Reading a minibinder's interface with a phage tail protein

The starting design is an 84-residue minibinder that lays two helices across the strands and neighboring loops of its target, a phage tail protein. All structures and binding outcomes here are computed predictions, with no experiment behind them.

Target sequence: MKAKVRSILQTHLSKLGEFNTAWEGIKNPFTLPYQTVWLTVSTTKTGAISSKPHAEESGFMQVTLYYPAGNGTQEIEERASQLQKHFYGQSFIKENVQVVIHSPPVIGGIFLNDDKLALPITINYSAYEL

Starting design: SPLSPYSLQSLFFVMMGEQIERFVKLAEENGVEVSEDQLDEFKNILYKAYKEGAASANTPEEQQELLDELKKIAQEYMDKVINQ

The predicted pose of the binder on its target:
Amino acid sequence: MKAKVRSILQTHLSKLGEFNTAWEGIKNPFTLPYQTVWLTVSTTKTGAISSKPHAEESGFMQVTLYYPAGNGTQEIEERASQLQKHFYGQSFIKENVQVVIHSPPVIGGIFLNDDKLALPITINYSAYEL
Amino acid sequence: SPLSPYSLQSLFFVMMGEQIERFVKLAEENGVEVSEDQLDEFKNILYKAYKEGAASANTPEEQQELLDELKKIAQEYMDKVINQ
Repeated sequence: MKAKVRSILQTHLSKLGEFNTAWEGIKNPFTLPYQTVWLTVSTTKTGAISSKPHAEESGFMQVTLYYPAGNGTQEIEERASQLQKHFYGQSFIKENVQVVIHSPPVIGGIFLNDDKLALPITINYSAYEL
Repeated sequence: SPLSPYSLQSLFFVMMGEQIERFVKLAEENGVEVSEDQLDEFKNILYKAYKEGAASANTPEEQQELLDELKKIAQEYMDKVINQ
């Protein structure tokens, strides 16, 4: 289940266009701006209402944006808004897995991290094995 | 002034991402492969400890102490995996 969820969500993120991305478990050197991406499962259970058990999972994909300090916050805020709109309300089905974004991605506060603007975005999901 | 809940949560999520990258890099440097299950356990241990500590971390000093404790927990897990 998680590998398919990762594929669905990461593919959808990439559809926003080319952007320097540090994927979980892959080290890449990046110039600013870039984003880091990691995925976690918060809850896993087996649905037993049907005659066939179905996996059910919830969690979040964490995207952190990093932009140059000193150029204002418009660009990082615009991308965060773009990410939020891109994921909110989406439902994906691939290879008997459905992933749903029920709530708006949570845009965190901007702060200075190692001379970069950092802005974490949390994309909560529910996933169902069909 | 004390950090807001959003500011502490933002710091935590950024710190967690950095610790994931550090874990993978440190394991690679030591010739150890980190499984998806080990990464999941690592993330869950940190997130659980964050949730348990965040409610009582109300001052900037307490919040920094929480973040430092989480980094220590992260290092202890990394050491466990790498030395096994």

On binder helix 1, Ser10, Leu11 and Val14 gather around target Phe111, while Phe13, Met16 and Ile20 meet target Trp38. On helix 2, Glu36, Asp40 and Lys43 form salt bridges, and Tyr47 rests against target Phe60. Each mutant is compared with the baseline, the best design so far.

Q: What does V14F do on binder helix 1?

A: It is predicted to weaken binding. Valine fits against target Phe111 and Pro120. The larger ring keeps Phe111 but trades Pro120 for target Asn113 and Ala118, and binder Ser10 loses its hydrogen bond to the target backbone. The added bulk probably displaces the helix.

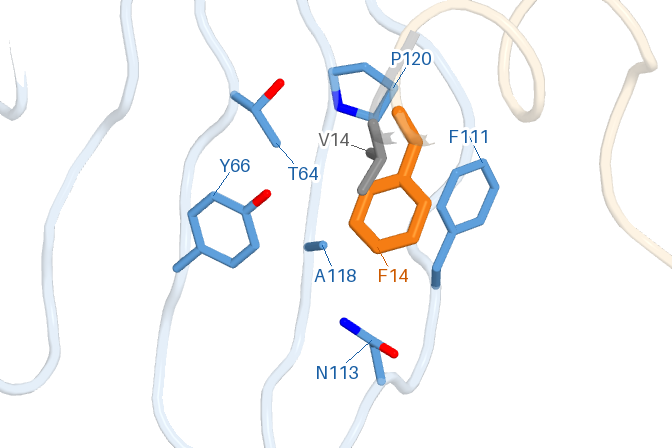
V14F, with the old side chain gray, the new one orange, and target residues including Phe111, Asn113 and Pro120 blue. Throughout, dashed lines are the polar contacts of just the one model drawn; the discussion ignores those that don't recur across predictions.

Q: How does S10Y fare, one turn earlier?

A: The mutant is far less likely to bind, by the model. Serine hydrogen-bonds to the backbone of target Gly109 and nestles against Phe111 and Pro120. Tyrosine may be too large for this space, but the complex cannot be placed reliably, so its contacts are unknown.

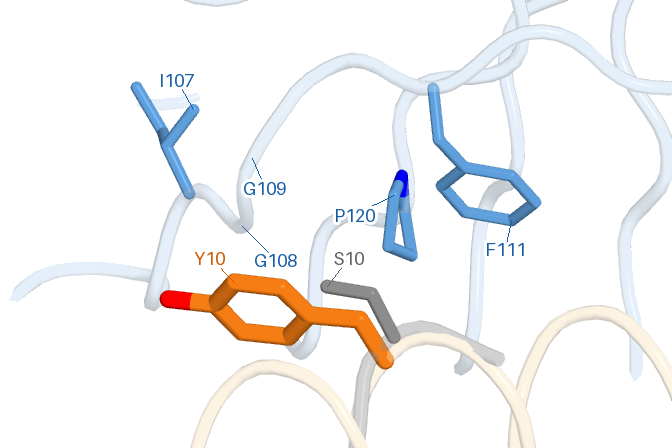
S10Y beside target Gly109, Phe111 and Pro120.

Q: What about L11Y, next door?

A: The modelled interaction gets stronger, and this mutant becomes the baseline. Both side chains touch target Phe111. Tyrosine may cover that ring better than leucine, though the unchanged partner leaves the cause uncertain.

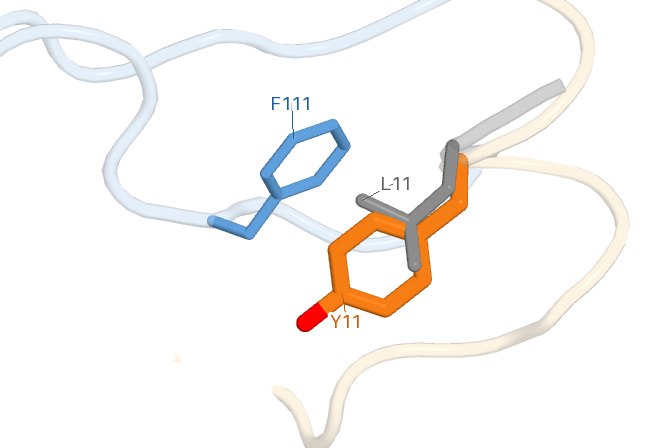
L11Y beside target Phe111.

Q: On helix 2, what follows from lengthening an acid with D40E?

A: Predicted binding is about the same, so binder Asp40 stays. Glutamate preserves the salt bridge to target Lys2 and adds hydrogen bonds to target Thr40 and the Val41 backbone. Such bonds may do little more than replace bonds to water.

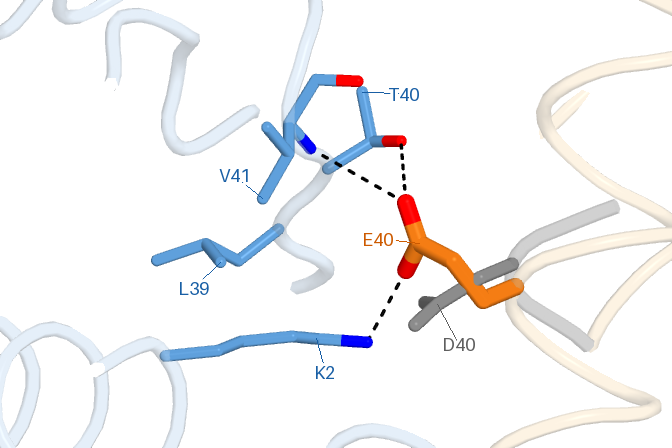
D40E with target Lys2, Thr40 and Val41.

Q: What happens when E21R reverses a charge on helix 1?

A: The modelled interaction hardly changes, and the baseline keeps Glu21. Glutamate only grazes target Asn28 and Thr36, whereas arginine hydrogen-bonds to the target backbone at Ile26 and Asn28. Immobilizing its long side chain may offset the gain.

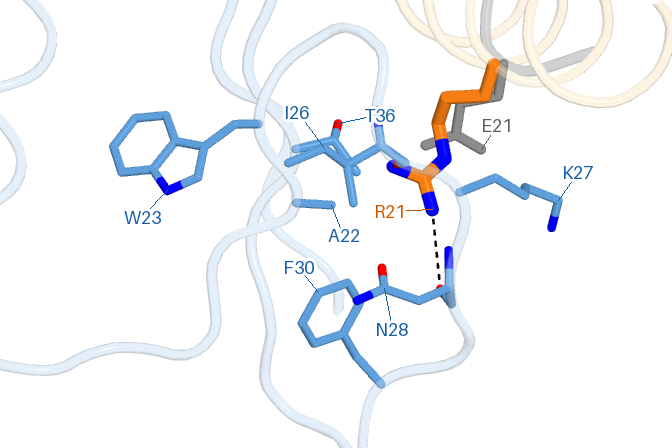
E21R near target Ile26, Asn28 and Thr36.

Q: And when K43Q removes a charge from helix 2?

A: This is expected to be a much weaker binder. Lysine forms a salt bridge with target Glu24, hydrogen-bonds to the Leu39 backbone and leans on Trp38. Of these, glutamine keeps only Trp38. The lost polar links apparently outweigh relief from the nearby positive charge of target Arg6.

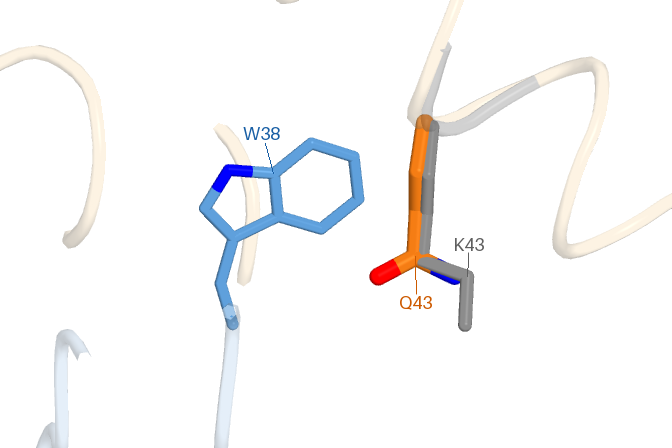
K43Q at target Trp38, with the old binder laid onto the new pose.

Q: Back on helix 1, how does Y11M compare?

A: It is about as likely to bind, by the model, so binder Tyr11 remains. Methionine also lies against target Phe111, and contacts gained elsewhere bring no clear benefit. An aromatic ring seems unnecessary here, since a long, flexible side chain does as well.

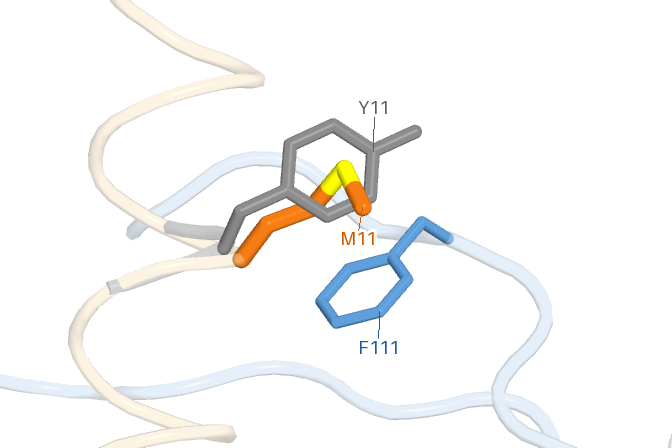
Y11M beside target Phe111.

Q: What comes of shortening a helix 1 acid with E28D?

A: Predicted binding holds level, and binder Glu28 is retained. Either acid forms a salt bridge with target Lys27, whose flexibility probably absorbs the difference in length.

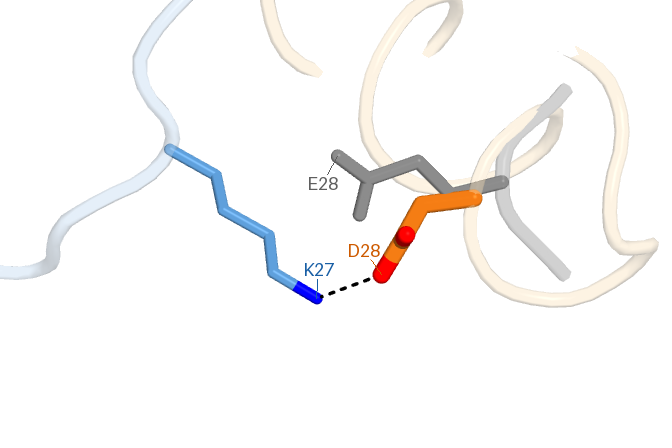
E28D with target Lys27.

Q: What does F13V do by removing a ring from helix 1?

A: The modelled interaction gets weaker. Phenylalanine spans target Trp38, Phe60 and Gln62, while valine meets Gln62 and Pro120. Valine may be too short to fill this site, and its branching next to the backbone generally suits helices less well.

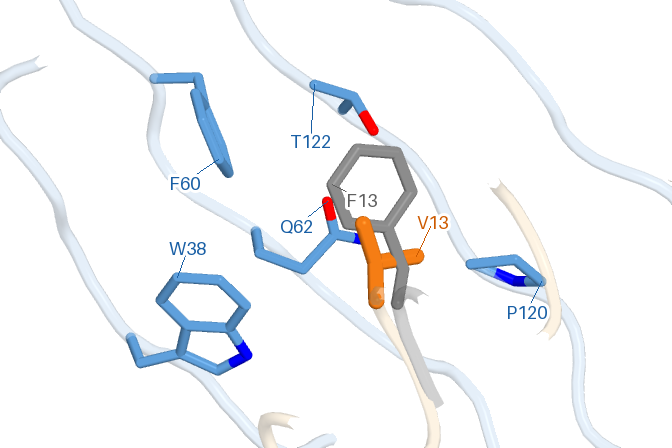
F13V among target Trp38, Phe60, Gln62 and Pro120.

Q: What does Y47L do by removing a ring from helix 2?

A: It is predicted to strengthen binding and joins L11Y in the baseline. Leucine sits against target Phe60, as tyrosine does. A compact nonpolar side chain may fit more comfortably, but the contacts alone do not explain the gain.

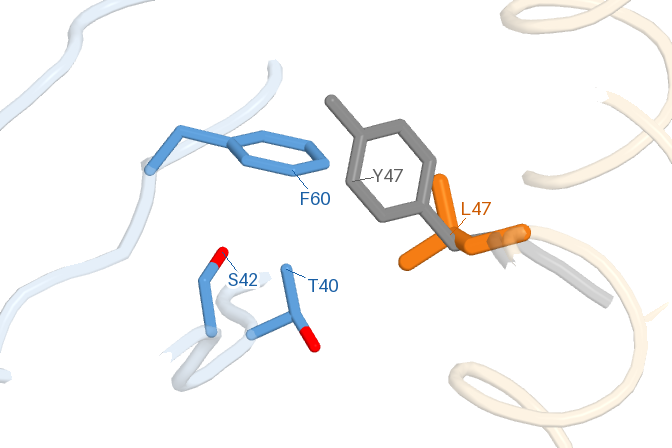
Y47L near target Thr40, Ser42 and Phe60.

Q: How does F13L fare on helix 1?

A: The mutant is expected to be a stronger binder, and binder Leu13 is carried forward. Leucine gives up target Trp38 and Phe60, keeps Gln62 and gains Pro120. Valine has these same partners, so leucine's advantage plausibly lies in how it fills the space or supports the helix.

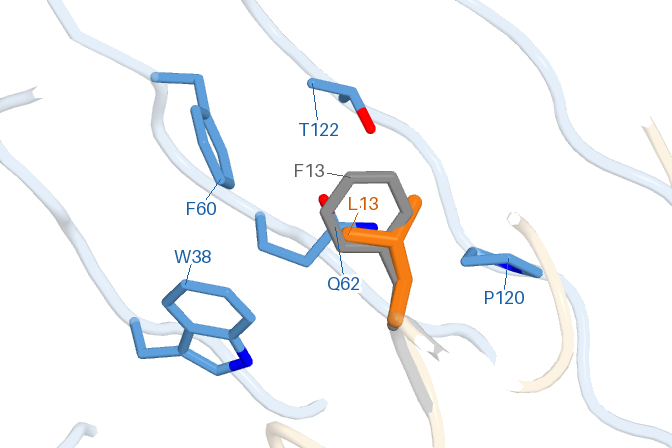
F13L among target Trp38, Phe60, Gln62 and Pro120.

Q: What if S10D puts an acid early in helix 1?

A: Binding is predicted to be similar, so binder Ser10 stays. Aspartate keeps the hydrogen bond to the target Gly109 backbone and the Pro120 contact, exchanging Phe111 for Gly108. Nearby, binder Leu13 gains contacts while binder Tyr6 loses some. Set beside S10Y, this suggests that size matters more here than charge.

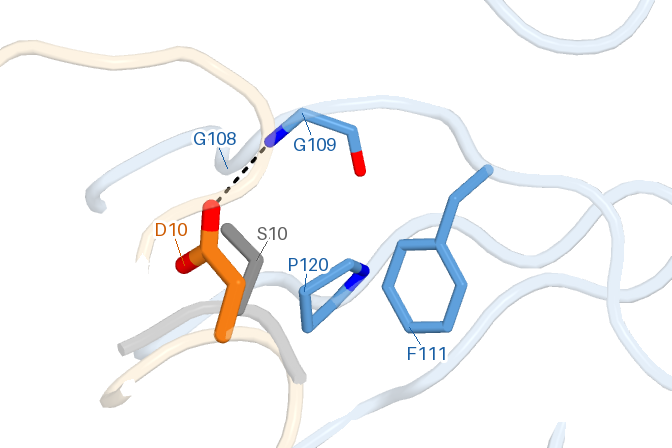
S10D with target Gly108, Gly109, Phe111 and Pro120.

Q: What is the effect of Y6R, a turn earlier?

A: The modelled interaction is essentially unchanged, and the baseline keeps Tyr6. Tyrosine lies along the target loop, hydrogen-bonding to the backbones of Ile107, Gly108 and Gly109. Arginine retains only the Gly108 bond, so the fuller network appears dispensable.

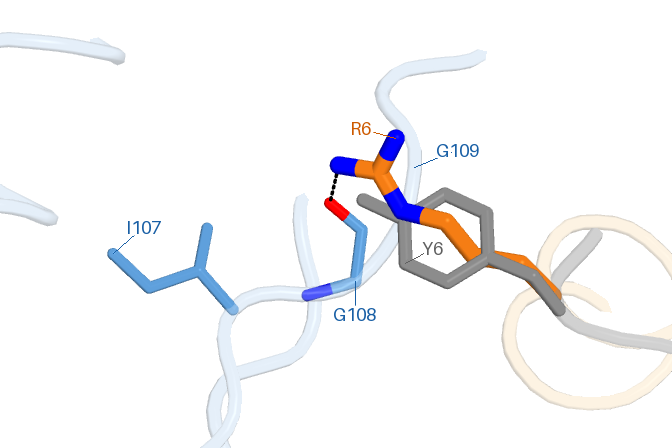
Y6R along target Ile107, Gly108 and Gly109.

Q: What happens when L13V trims a helix 1 side chain by one carbon?

A: The mutant is less likely to bind, by the model. Both residues touch target Gln62 and Pro120, so the partners do not account for the drop. As with F13V, valine's short reach or lower helix preference is a reasonable guess.

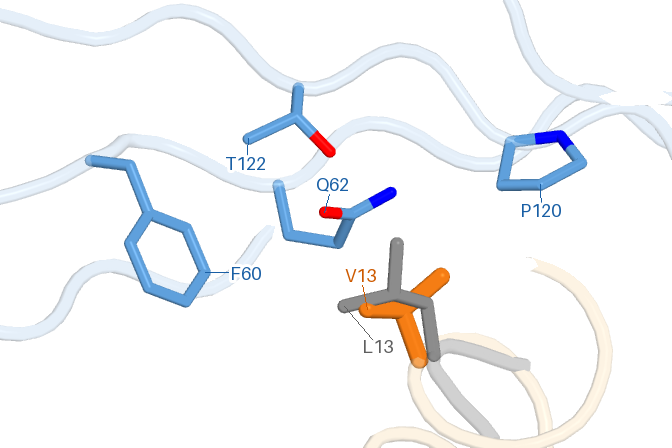
L13V near target Gln62 and Pro120.

Q: How about V14H, which brings a polar ring to the next position?

A: It is predicted to weaken binding sharply. Histidine keeps target Phe111 and hydrogen-bonds to target Tyr66 and Asn113, but loses valine's contact with Pro120. Binder Glu36 also loses its salt bridge to target Lys2. Both rings tried here give up Pro120, suggesting a site sized for a small nonpolar group.

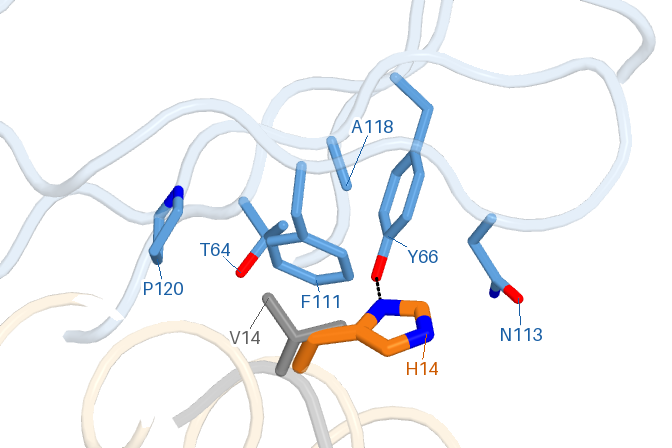
V14H among target Tyr66, Phe111, Asn113 and Pro120.

Q: What follows when E21L replaces a helix 1 acid with a nonpolar residue?

A: The modelled interaction gets weaker. Glutamate just brushes target Thr36, while leucine settles against Ala22 and Thr36. Other contacts form too, but binder Tyr6, Glu36 and Leu47 lose links to target Gly108, Lys2 and Phe60, respectively. Closer local contact may shift the rest of the binder.

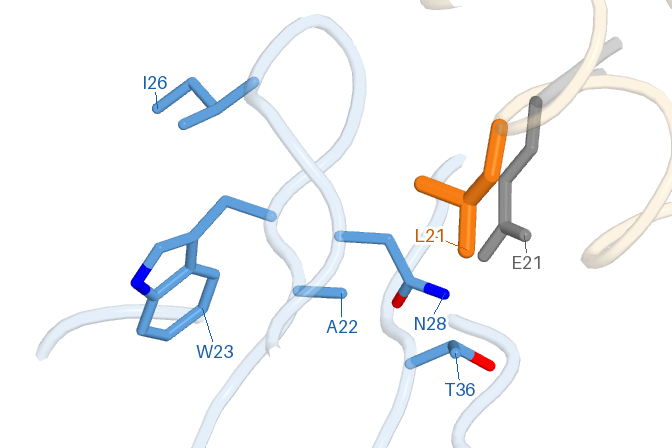
E21L near target Ala22 and Thr36.

Q: What does G17Q do by adding a side chain midway along helix 1?

A: A much weaker binder is expected. Glycine makes only glancing contact with target Trp38. Glutamine presses against Trp38 and Thr36 and hydrogen-bonds to the latter, yet it probably takes up room the helix needs to sit close.

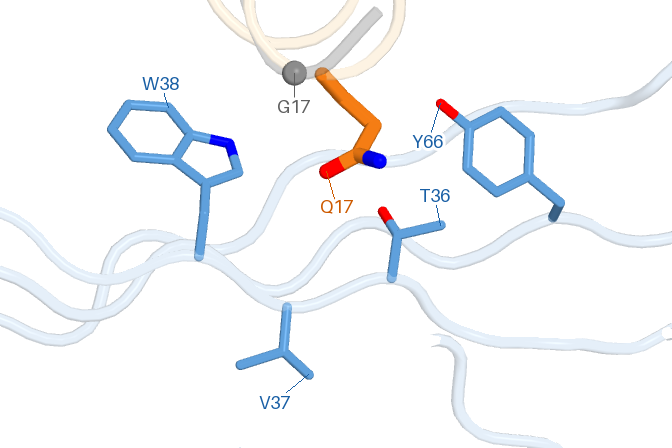
G17Q with target Thr36 and Trp38.

Q: How does E28M fare, farther along that helix?

A: Predicted binding stays about the same, leaving the baseline as it is. In this baseline, glutamate scarcely reaches target Lys27, and methionine finds no consistent partner. Together with E28D, this suggests a peripheral position.

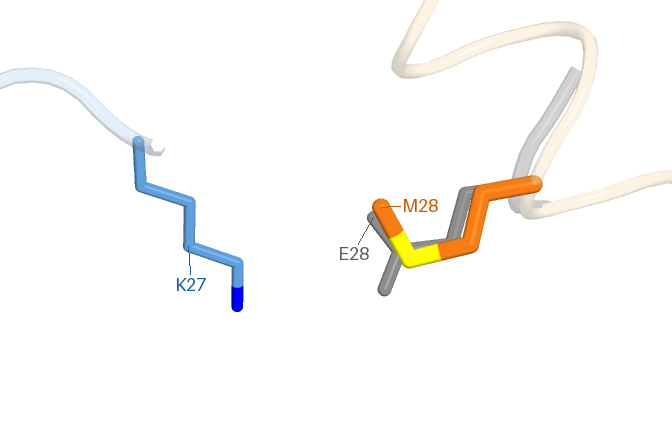
E28M near target Lys27.

The best design overall is L11Y/F13L/Y47L. It is expected to be a much stronger binder than the start, and its interface is predicted with confidence.

Final design: SPLSPYSLQSYFLVMMGEQIERFVKLAEENGVEVSEDQLDEFKNILLKAYKEGAASANTPEEQQELLDELKKIAQEYMDKVINQ

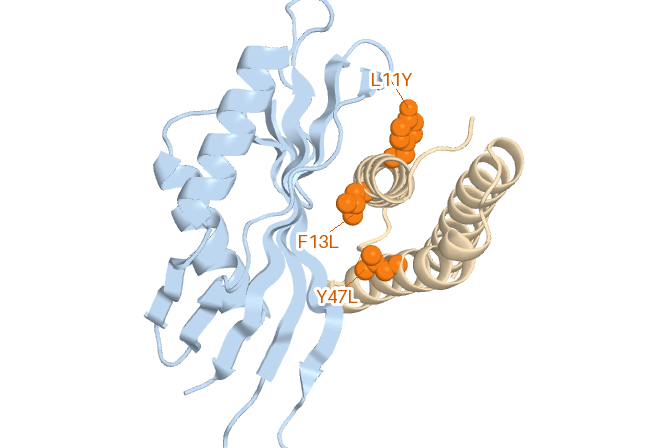
The whole final complex, with the target pale blue, the binder pale orange and side chains that differ from the start as orange spheres.

The predictions favor a binder that covers this target's aromatic surface with carefully sized side chains. On the binder, that means tyrosine or methionine at position 11 and valine at 14 against target Phe111, leucine at 13 against target Gln62 and Pro120, and leucine at 47 against target Phe60. They also favor a small hydrogen-bonding residue at binder position 10, glycine at 17, and lysine at 43 to reach target Glu24 and the Leu39 backbone.

Binder positions 6, 28 and 40 tolerate the mutations tried, and position 21 does better with either charge than with leucine. The changes to avoid, by the model, are rings at 10 or 14, valine at 13, added bulk at 17 and loss of the lysine at 43, even where the replacement offers new hydrogen bonds.